# Designing a minibinder against TonB from Geothrix

The target is TonB from Geothrix, an energy transducer of the kind that powers transport across the bacterial outer membrane. The binding site combines an exposed strand, several loops and a helix near the start of the chain.

The target sequence, which may be one domain of the protein: MFNSPVQTPPALSTRIGAKALILVTIISSVNCAPQANKPLIEEPSKMTATINRPSILSFTPIPDIHRKEGAPKITGYAVIKLIVDSDGNPTELKPISGNPELQPYAMEWIKKVKFHPAKIITSTHPEGIMLGAYVHMKITWGKESNNFDIL

The starting binder, 70 residues long: MKKKLKFGKFLGEFDKEDKTLTIYDENGKAILKFKEDEKNPNQIKAEAGSFEAFTEEELEDIYNIYQELL

The predicted pose of the binder on its target:
């Protein structure tokens, strides 16, 4: 949750989740530079901020997957895009690439992960402001072990 | 190369070569220009303007846009 004053509008933690649909950008055209006005000059202490990207708080083992009893485990990977909300919960999971058979299992496993949310620390918010953030995760089923990475 | 994008009432301009993002208000005034600190990549440093000019929702948008453009 953002460290905003007492009242956050309904479902603050879901704002970016819903708003992820709104971050529509129009990339590049030959024109479009807005005309820059005179930039503001601020005191040095207001000119820096610290970014903490989302990180893993806790996770469960990644289970082996077999198509049927007695079959060898499925190997491969899945890349899943998600939003880690400001409370550290994974939401809005979307398969991006990898083995389609593994993608549903990756998403099921990610739902059990808890994260430290993204945080930005500024001079007026030394406690930090928790932010919802996009994350890409790669889950790998190897022959001898399973692992994951935040990309 | 420079990329242009719109989010909310702001217009952004990202310079791929120096990894700097400039945020303009609706009147075209540059209100923030920043990039990662070379010494401390966990820190972002404004070359102009201030992070204090933005709401928490706006900072969330700015963070995610910058991370996507890097």
């Amino acid at each position: 949750m953002f460290n905003s004053p007492v009242q956050t509008p309904p479902a603050l933690s879901t704002r970016i989740g819903a708003k992820a649909l709104i971050l529509v950008t129009i990339i590049s055209s030959v024109n479009c530079a807005p005309q820059a006005n005179k930039p503001l000059i601020e005191e040095p202490s207001k000119m820096t901020a610290t970014i903490n990207r989302p990180s893993i708080l806790s996770f469960t083992p990644i289970p082996d997957i077999h198509r049927k009893e007695g079959a060898p485990k499925i190997t491969g990977y899945a890349v899943i895009k998600l939003i880690v909300d400001s409370d550290g919960n994974p939401t809005e999971l979307k398969p991006i690439s990898g083995n389609p058979e593994l993608q549903p299992y990756a998403m099921e496993w990610i739902k059990k992960v808890k994260f430290h949310p993204a945080k930005i620390i500024t001079s007026t918010h030394p406690e930090g402001i928790m932010l919802g953030a996009y994350v890409h995760m790669k889950i790998t089923w190897g022959k001898e072990s399973n692992n994951f990475d935040i990309l | 190369m420079k990329k242009k994008l719109k989010f909310g009432k702001f217009l952004g301009e990202f310079d791929k070569e120096d990894k700097t993002l400039t945020i303009y208000d609706e009147n075209g005034k540059a209100i923030l220009k920043f990039k990662e600190d070379e010494k401390n990549p966990n820190q972002i440093k404004a070359e102009a303007g201030s992070f204090e000019a933005f709401t928490e929702e706006e900072l969330e948008d700015i963070y995610n846009i910058y991370q996507e453009l890097l």

All structures and outcomes here are computed predictions of the interface, not measurements. Each design alters the baseline, meaning the best binder up to that point, and every change is to a binder residue.

## The strands and the adjoining loop

What do E36K and K45T do together? In the binder's fourth strand, E36 forms a salt bridge with target R53, while K45 in the fifth grazes target M47 and T48.

The model finds this design more likely to bind, and both changes enter the baseline. K36 puts a like charge near target R53, and T45 only brushes target A49, so their own contacts do not explain the gain. A shift in pose may: binder I44 moves its backbone pairing from target A49 to I51, on which binder F34 now packs.

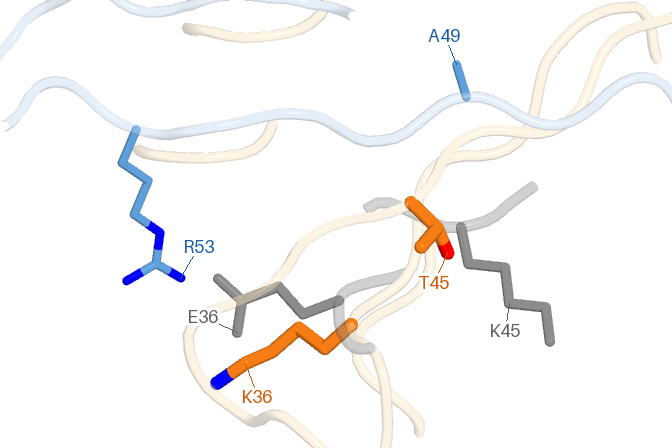
E36K and K45T near target A49 and R53, with the old binder laid onto the new pose, old side chains in gray, new ones in orange and target residues in blue. Each close-up shows one of several predicted models, with close polar atoms joined by dashes; a bond that most other predictions lack is treated as absent in the text.

How does K33Q fare with F51I? Strand residue K33 forms a salt bridge with target E43, and loop residue F51 nestles among target M47, T48, A49, I120 and T122.

Binding becomes far less likely, by the model. The pose shifts, the glutamine lacks the salt bridge, and the isoleucine misses target T48 and A49. Either loss could be responsible.

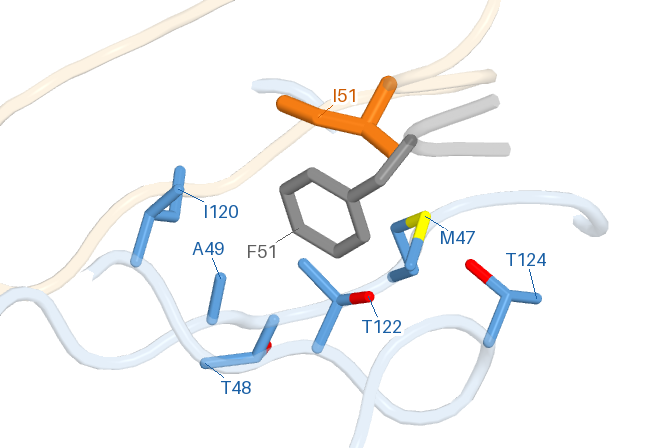
F51I among target M47, T48, A49, I120 and T122.

What if the loop takes F51Q and E52R? F51 occupies that same pocket, and E52 hydrogen-bonds to target T124.

This design is predicted to be far less likely to bind. The model cannot place it reliably, so there are no new contacts to read. Putting a polar group in a largely nonpolar pocket is a plausible cause, though the charge reversal may also matter.

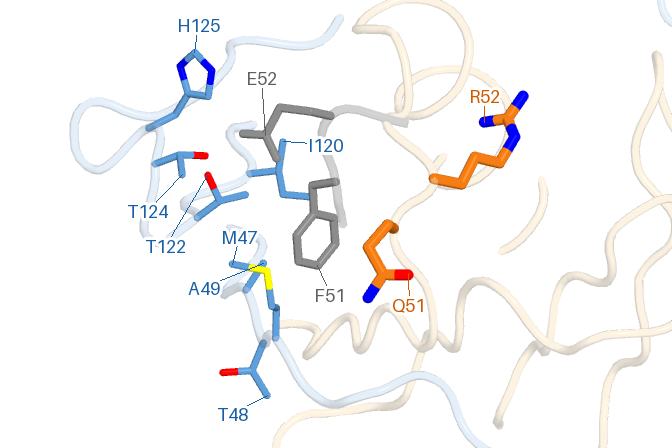
F51Q and E52R laid onto the baseline's pose, near target M47, I120, T122 and T124.

## The binder's helix and its surroundings

What comes of F7V with L59M? F7, in the first strand, has no lasting contact with the target, and helix residue L59 lightly touches target I129 and L131.

The model rates the pair far less likely to bind. M59 rests against target I129, but the pose shifts, and binder F34 and Q43 lose their contacts with target I51. Shrinking F7 might disturb the binder's own core, although its effect is not isolated.

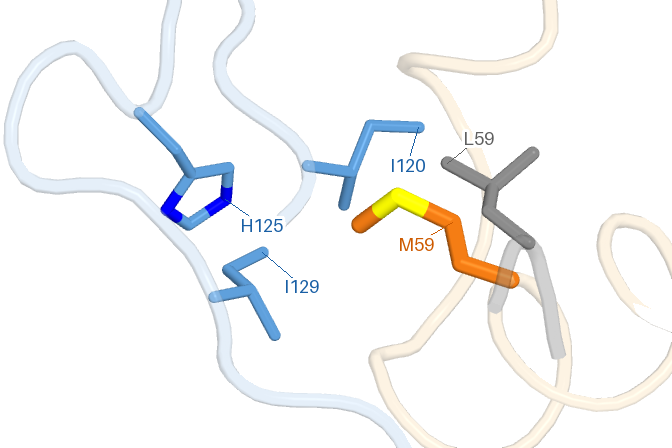
L59M near target I120, H125 and I129, with the old binder laid onto the new pose.

What about Q43M with E60Q? Strand residue Q43 lies against target T50 and hydrogen-bonds to the backbone of target I51. On the helix, E60 contacts target I16, L131 and G132, bonding to the G132 backbone.

The result is far less likely to bind, by the model, and no dependable pose emerges. Both changes alter side chains that held the target's backbone, which may loosen strand and helix at once.

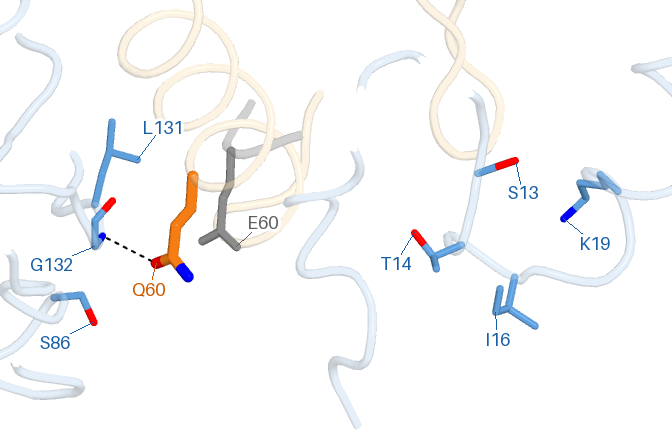
E60Q with target I16, K19, L131 and G132.

How does the helix respond to N64Y? N64 hydrogen-bonds to the backbone of target G132 and Y134 and leans on Y134.

Predicted binding is about as likely as before, so the baseline keeps N64. In a shifted pose, the tyrosine packs against target I16, I83, G132, A133 and Y134. Broader packing seems to offset the lost hydrogen bonds.

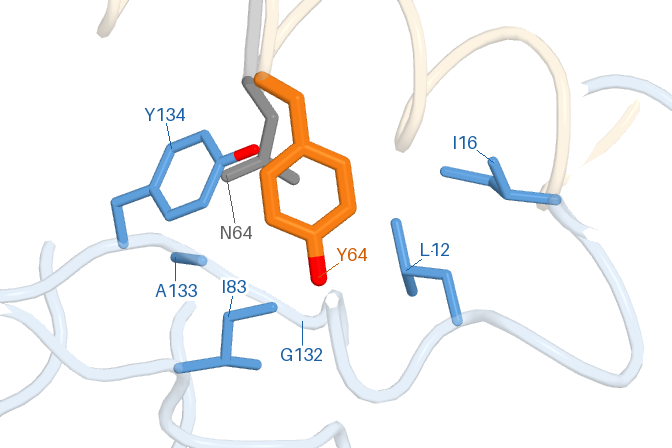
N64Y among target I16, I83, G132, A133 and Y134.

What happens when E56K reverses a charge on the helix? E56 rests against target I129.

By the model, this design is more likely to bind, and it becomes the baseline. K56 hydrogen-bonds to target S86. Further along the helix, binder E57 and D61 now meet target R15, and binder E60 meets target L12. Lysine's reach and ability to donate a hydrogen bond may help seat the helix.

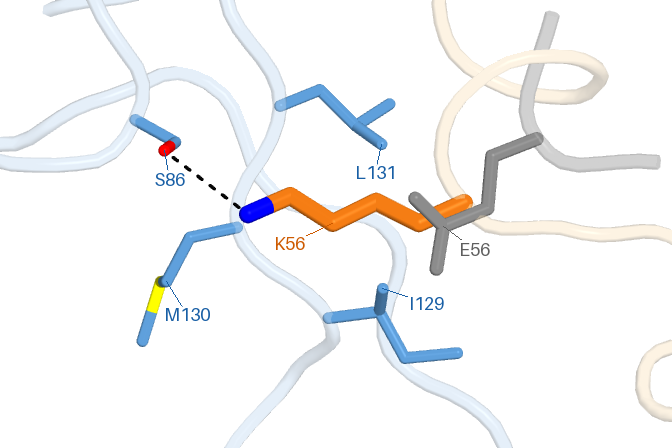
E56K beside target S86, I129, M130 and L131.

Where do A46S and Y63L lead? Strand residue A46 pairs its backbone with target A49, and Y63 on the helix packs against target I51 and A133.

They leave the design less likely to bind in the model. S46 keeps the pairing, but L63 reaches only target I51, and the pose shifts. Losing the ring's span is a likely cause, though the polar serine may contribute.

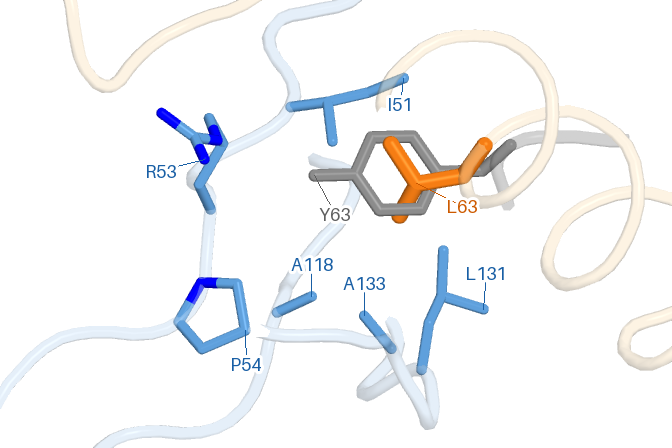
Y63L near target I51, A118, L131 and A133.

What is the effect of E60I with N64H? E60 now forms a salt bridge with target R15 and bonds to the backbone of target G132, while N64 bonds to that of G132 and Y134.

The predicted likelihood of binding falls sharply. Binder I60 packs against target I129 and L131 without either polar link, and H64 keeps only the G132 bond. Nonpolar contact apparently cannot replace this polar network, though the two changes cannot be separated.

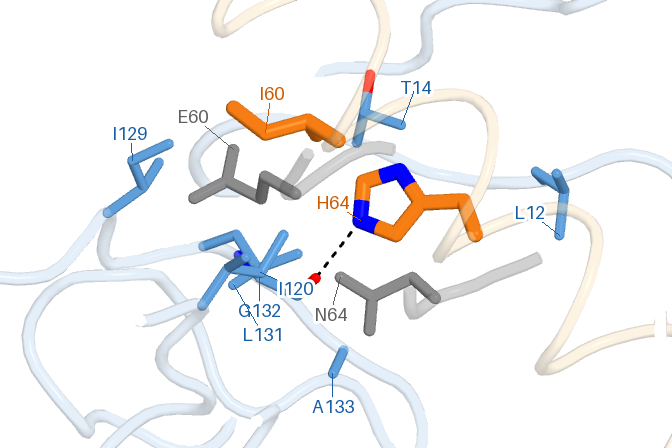
E60I and N64H near target L12, I129, L131 and G132.

## The loop pocket and the edges of the site

What does F51I do alone? The loop's phenylalanine touches target M47, T48, A49, I120 and T122.

This single change makes binding far less likely, by the model. Isoleucine retains only target I120 and T122, and new hydrogen bonds elsewhere do not compensate. The larger, flat ring probably matters because it bridges both walls of the pocket.

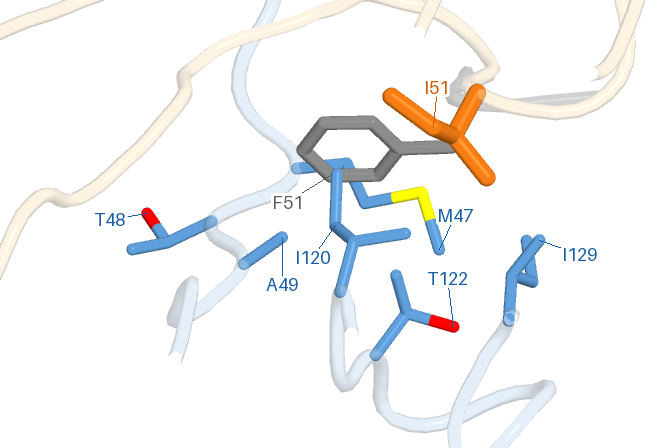
F51I with target M47, T48, A49, I120 and T122.

Does L5F, in the first strand, make a difference? L5 skims target A20, L21 and I22.

The model sees essentially the same chance of binding, and L5 stays. The phenylalanine merely brushes target L23 and V24, presumably burying too little surface to matter.

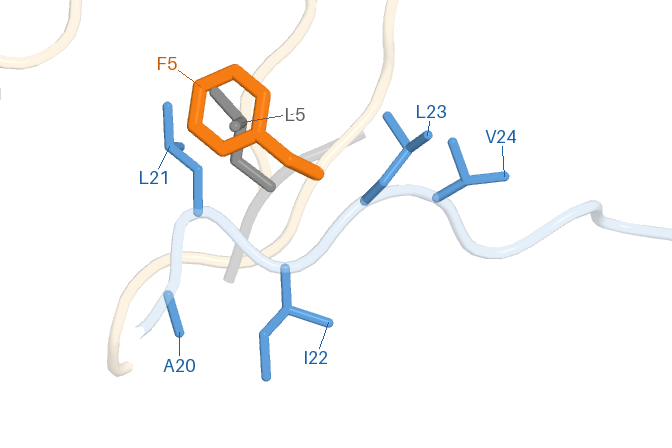
L5F alongside target A20 through V24.

How do K33L and Q67W play out? In this baseline, strand residue K33 has no settled target contact, and Q67, late in the helix, just reaches target R53.

Together they are far less likely to bind, according to the model. L33 grazes target L40 and I41, and W67 lies against target R53. The pose shifts and the helix loses packing with target L12 and R15, perhaps to accommodate the bulky ring, although K33L could also be responsible.

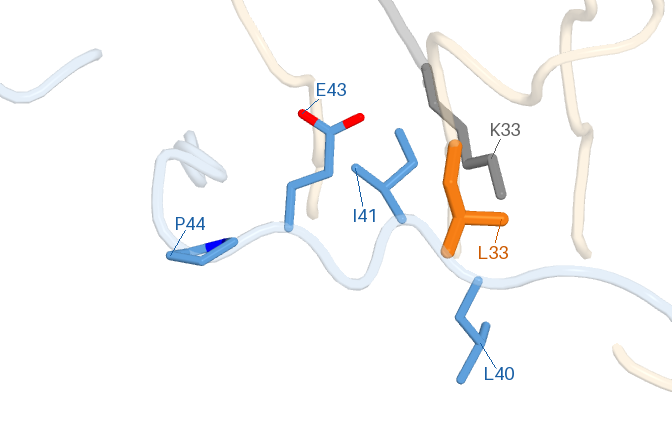
K33L near target L40, I41, E43 and P44.

And Q67E by itself? Again, the glutamine makes only glancing contact with target R53.

The model judges binding more likely, and E67 joins the baseline. It forms a salt bridge with target R53, to which the backbones of binder P41 and N42 also hydrogen-bond. Binder Q43 switches its hydrogen bond from target I51 to N52. The charge pair probably steadies this end of the target's strand.

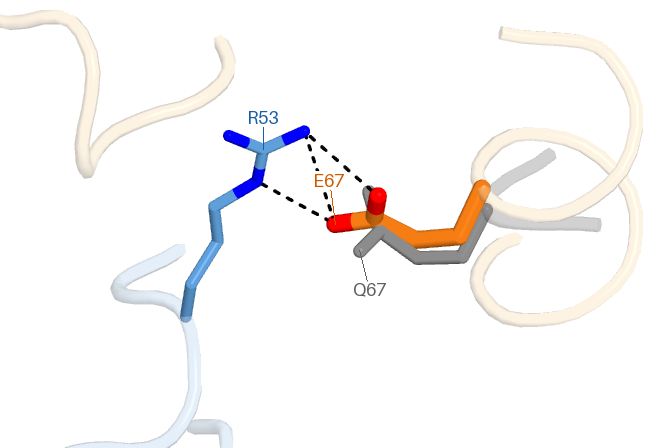
Q67E beside target R53.

## The fifth strand, the helix and an outer loop

What follows from A48P with L59A? A48, in the fifth strand, pairs its backbone with target M47, and helix residue L59 brushes target L131.

Binding is far less likely in the prediction. P48 hardly meets target M47, A59 has no stable contact, and in the shifted pose binder F51 loses target M47 and T48. Proline lacks an amide hydrogen and probably disrupts the pairing, while the smaller alanine may loosen the binder's core.

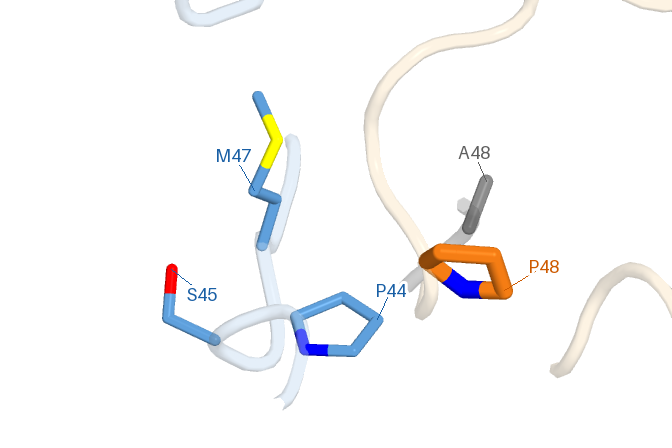
A48P near target P44, S45 and M47.

How does Y63I compare with the baseline? The helix's tyrosine spans target I51, A118 and A133.

By the model, it is far less likely to bind. The pose shifts, and isoleucine touches only target I51, as leucine did. Both aliphatic side chains seem too short to cover this nonpolar patch.

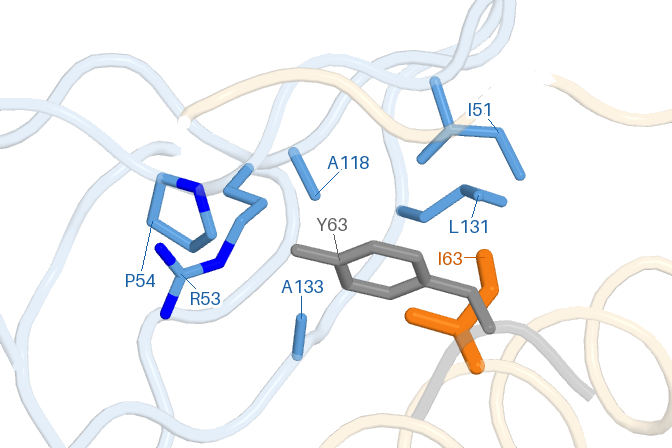
Y63I near target I51, A118, L131 and A133.

What does N27G bring? N27 sits in an outer loop, without persistent target contact.

The modelled chance of binding holds about level, and the change is not kept. Glycine makes no steady contact either, which likely explains the indifference.

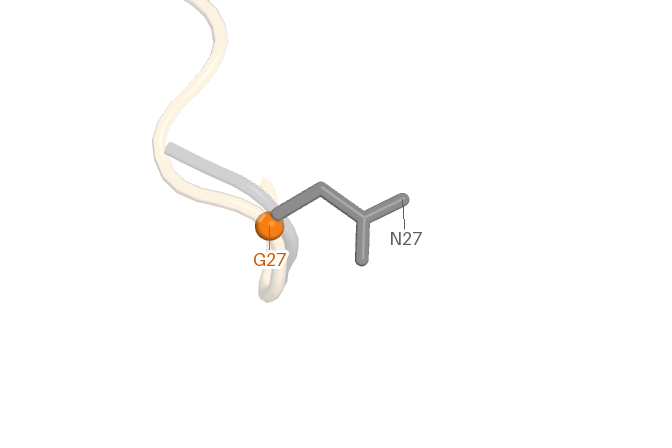
N27G, with no target residue close enough to draw.

What about G28Y, next door? G28 lightly touches target L40 and I41.

This design is about as likely to bind as the baseline, by the model, so G28 remains. Tyrosine only grazes target L40, suggesting that it finds no pocket to fill.

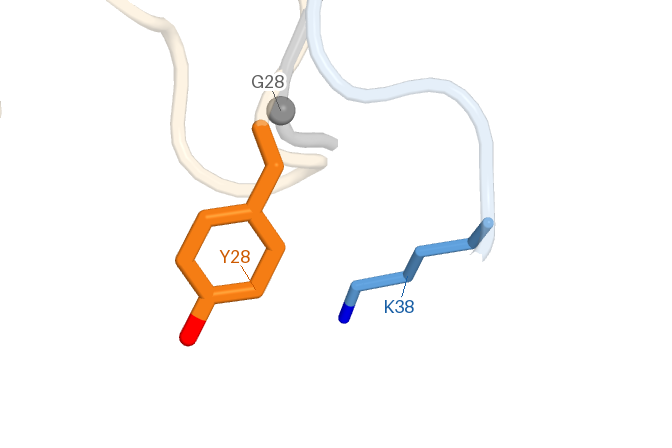
G28Y near target K38.

What results from A46L with D61E? A46 pairs with the backbone of target A49, while helix residue D61 packs against target R15 and I16 and forms a salt bridge with R15.

The model makes this combination far less likely to bind. L46 keeps the pairing and adds packing with target A49 and I51, but binder F34 loses target I51, and E61 holds no steady contact. Leucine may crowd the strands, or glutamate may be too long for the salt bridge.

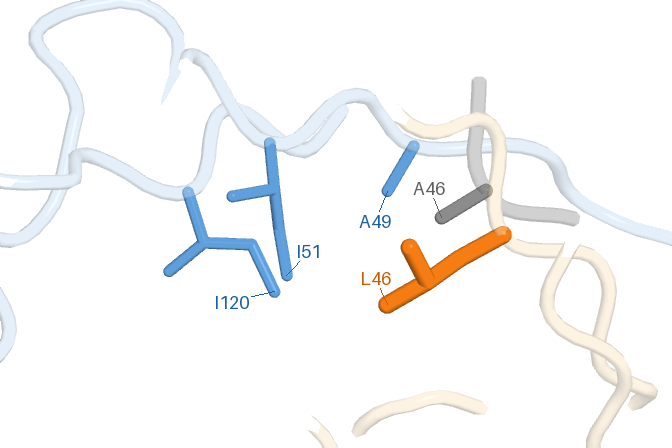
A46L with target A49, I51 and I120.

## The whole interface

The best design carries E36K, K45T, E56K and Q67E. By the model, it is far more likely to bind than the starting binder, and its interface is confidently predicted.

Its sequence: MKKKLKFGKFLGEFDKEDKTLTIYDENGKAILKFKKDEKNPNQITAEAGSFEAFTKEELEDIYNIYEELL

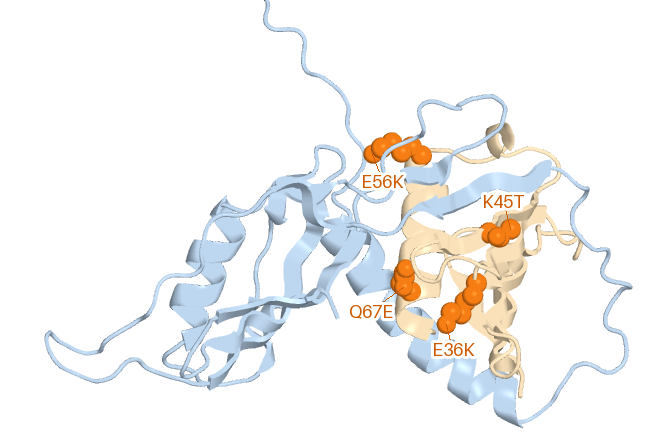
The final complex, with the target in pale blue, the binder in pale orange and side chains that differ from the start as orange spheres.

The predictions favor a binder whose backbone at N42, I44, A46 and A48 pairs with target R53, I51, A49 and M47. Aromatic rings on the binder flank this strand: F51 bridges the pocket between target M47 and I120, and Y63 covers target I51, A118 and A133.

On the binder's helix, they favor lysine at 56, near target S86 and I129, and glutamate at 67, facing target R53. Paired changes suggest, less firmly, keeping binder E60 and D61 against target R15. Binder position 64 accepts either asparagine's hydrogen bonds or tyrosine's packing.

The clearest thing to avoid is trading either flanking ring for a smaller aliphatic side chain. Proline in the pairing strand, replacements for binder A46 and tryptophan at 67 are also suspect, though each appears only alongside another change. Larger rings at peripheral binder positions 5 and 28 bring no predicted benefit.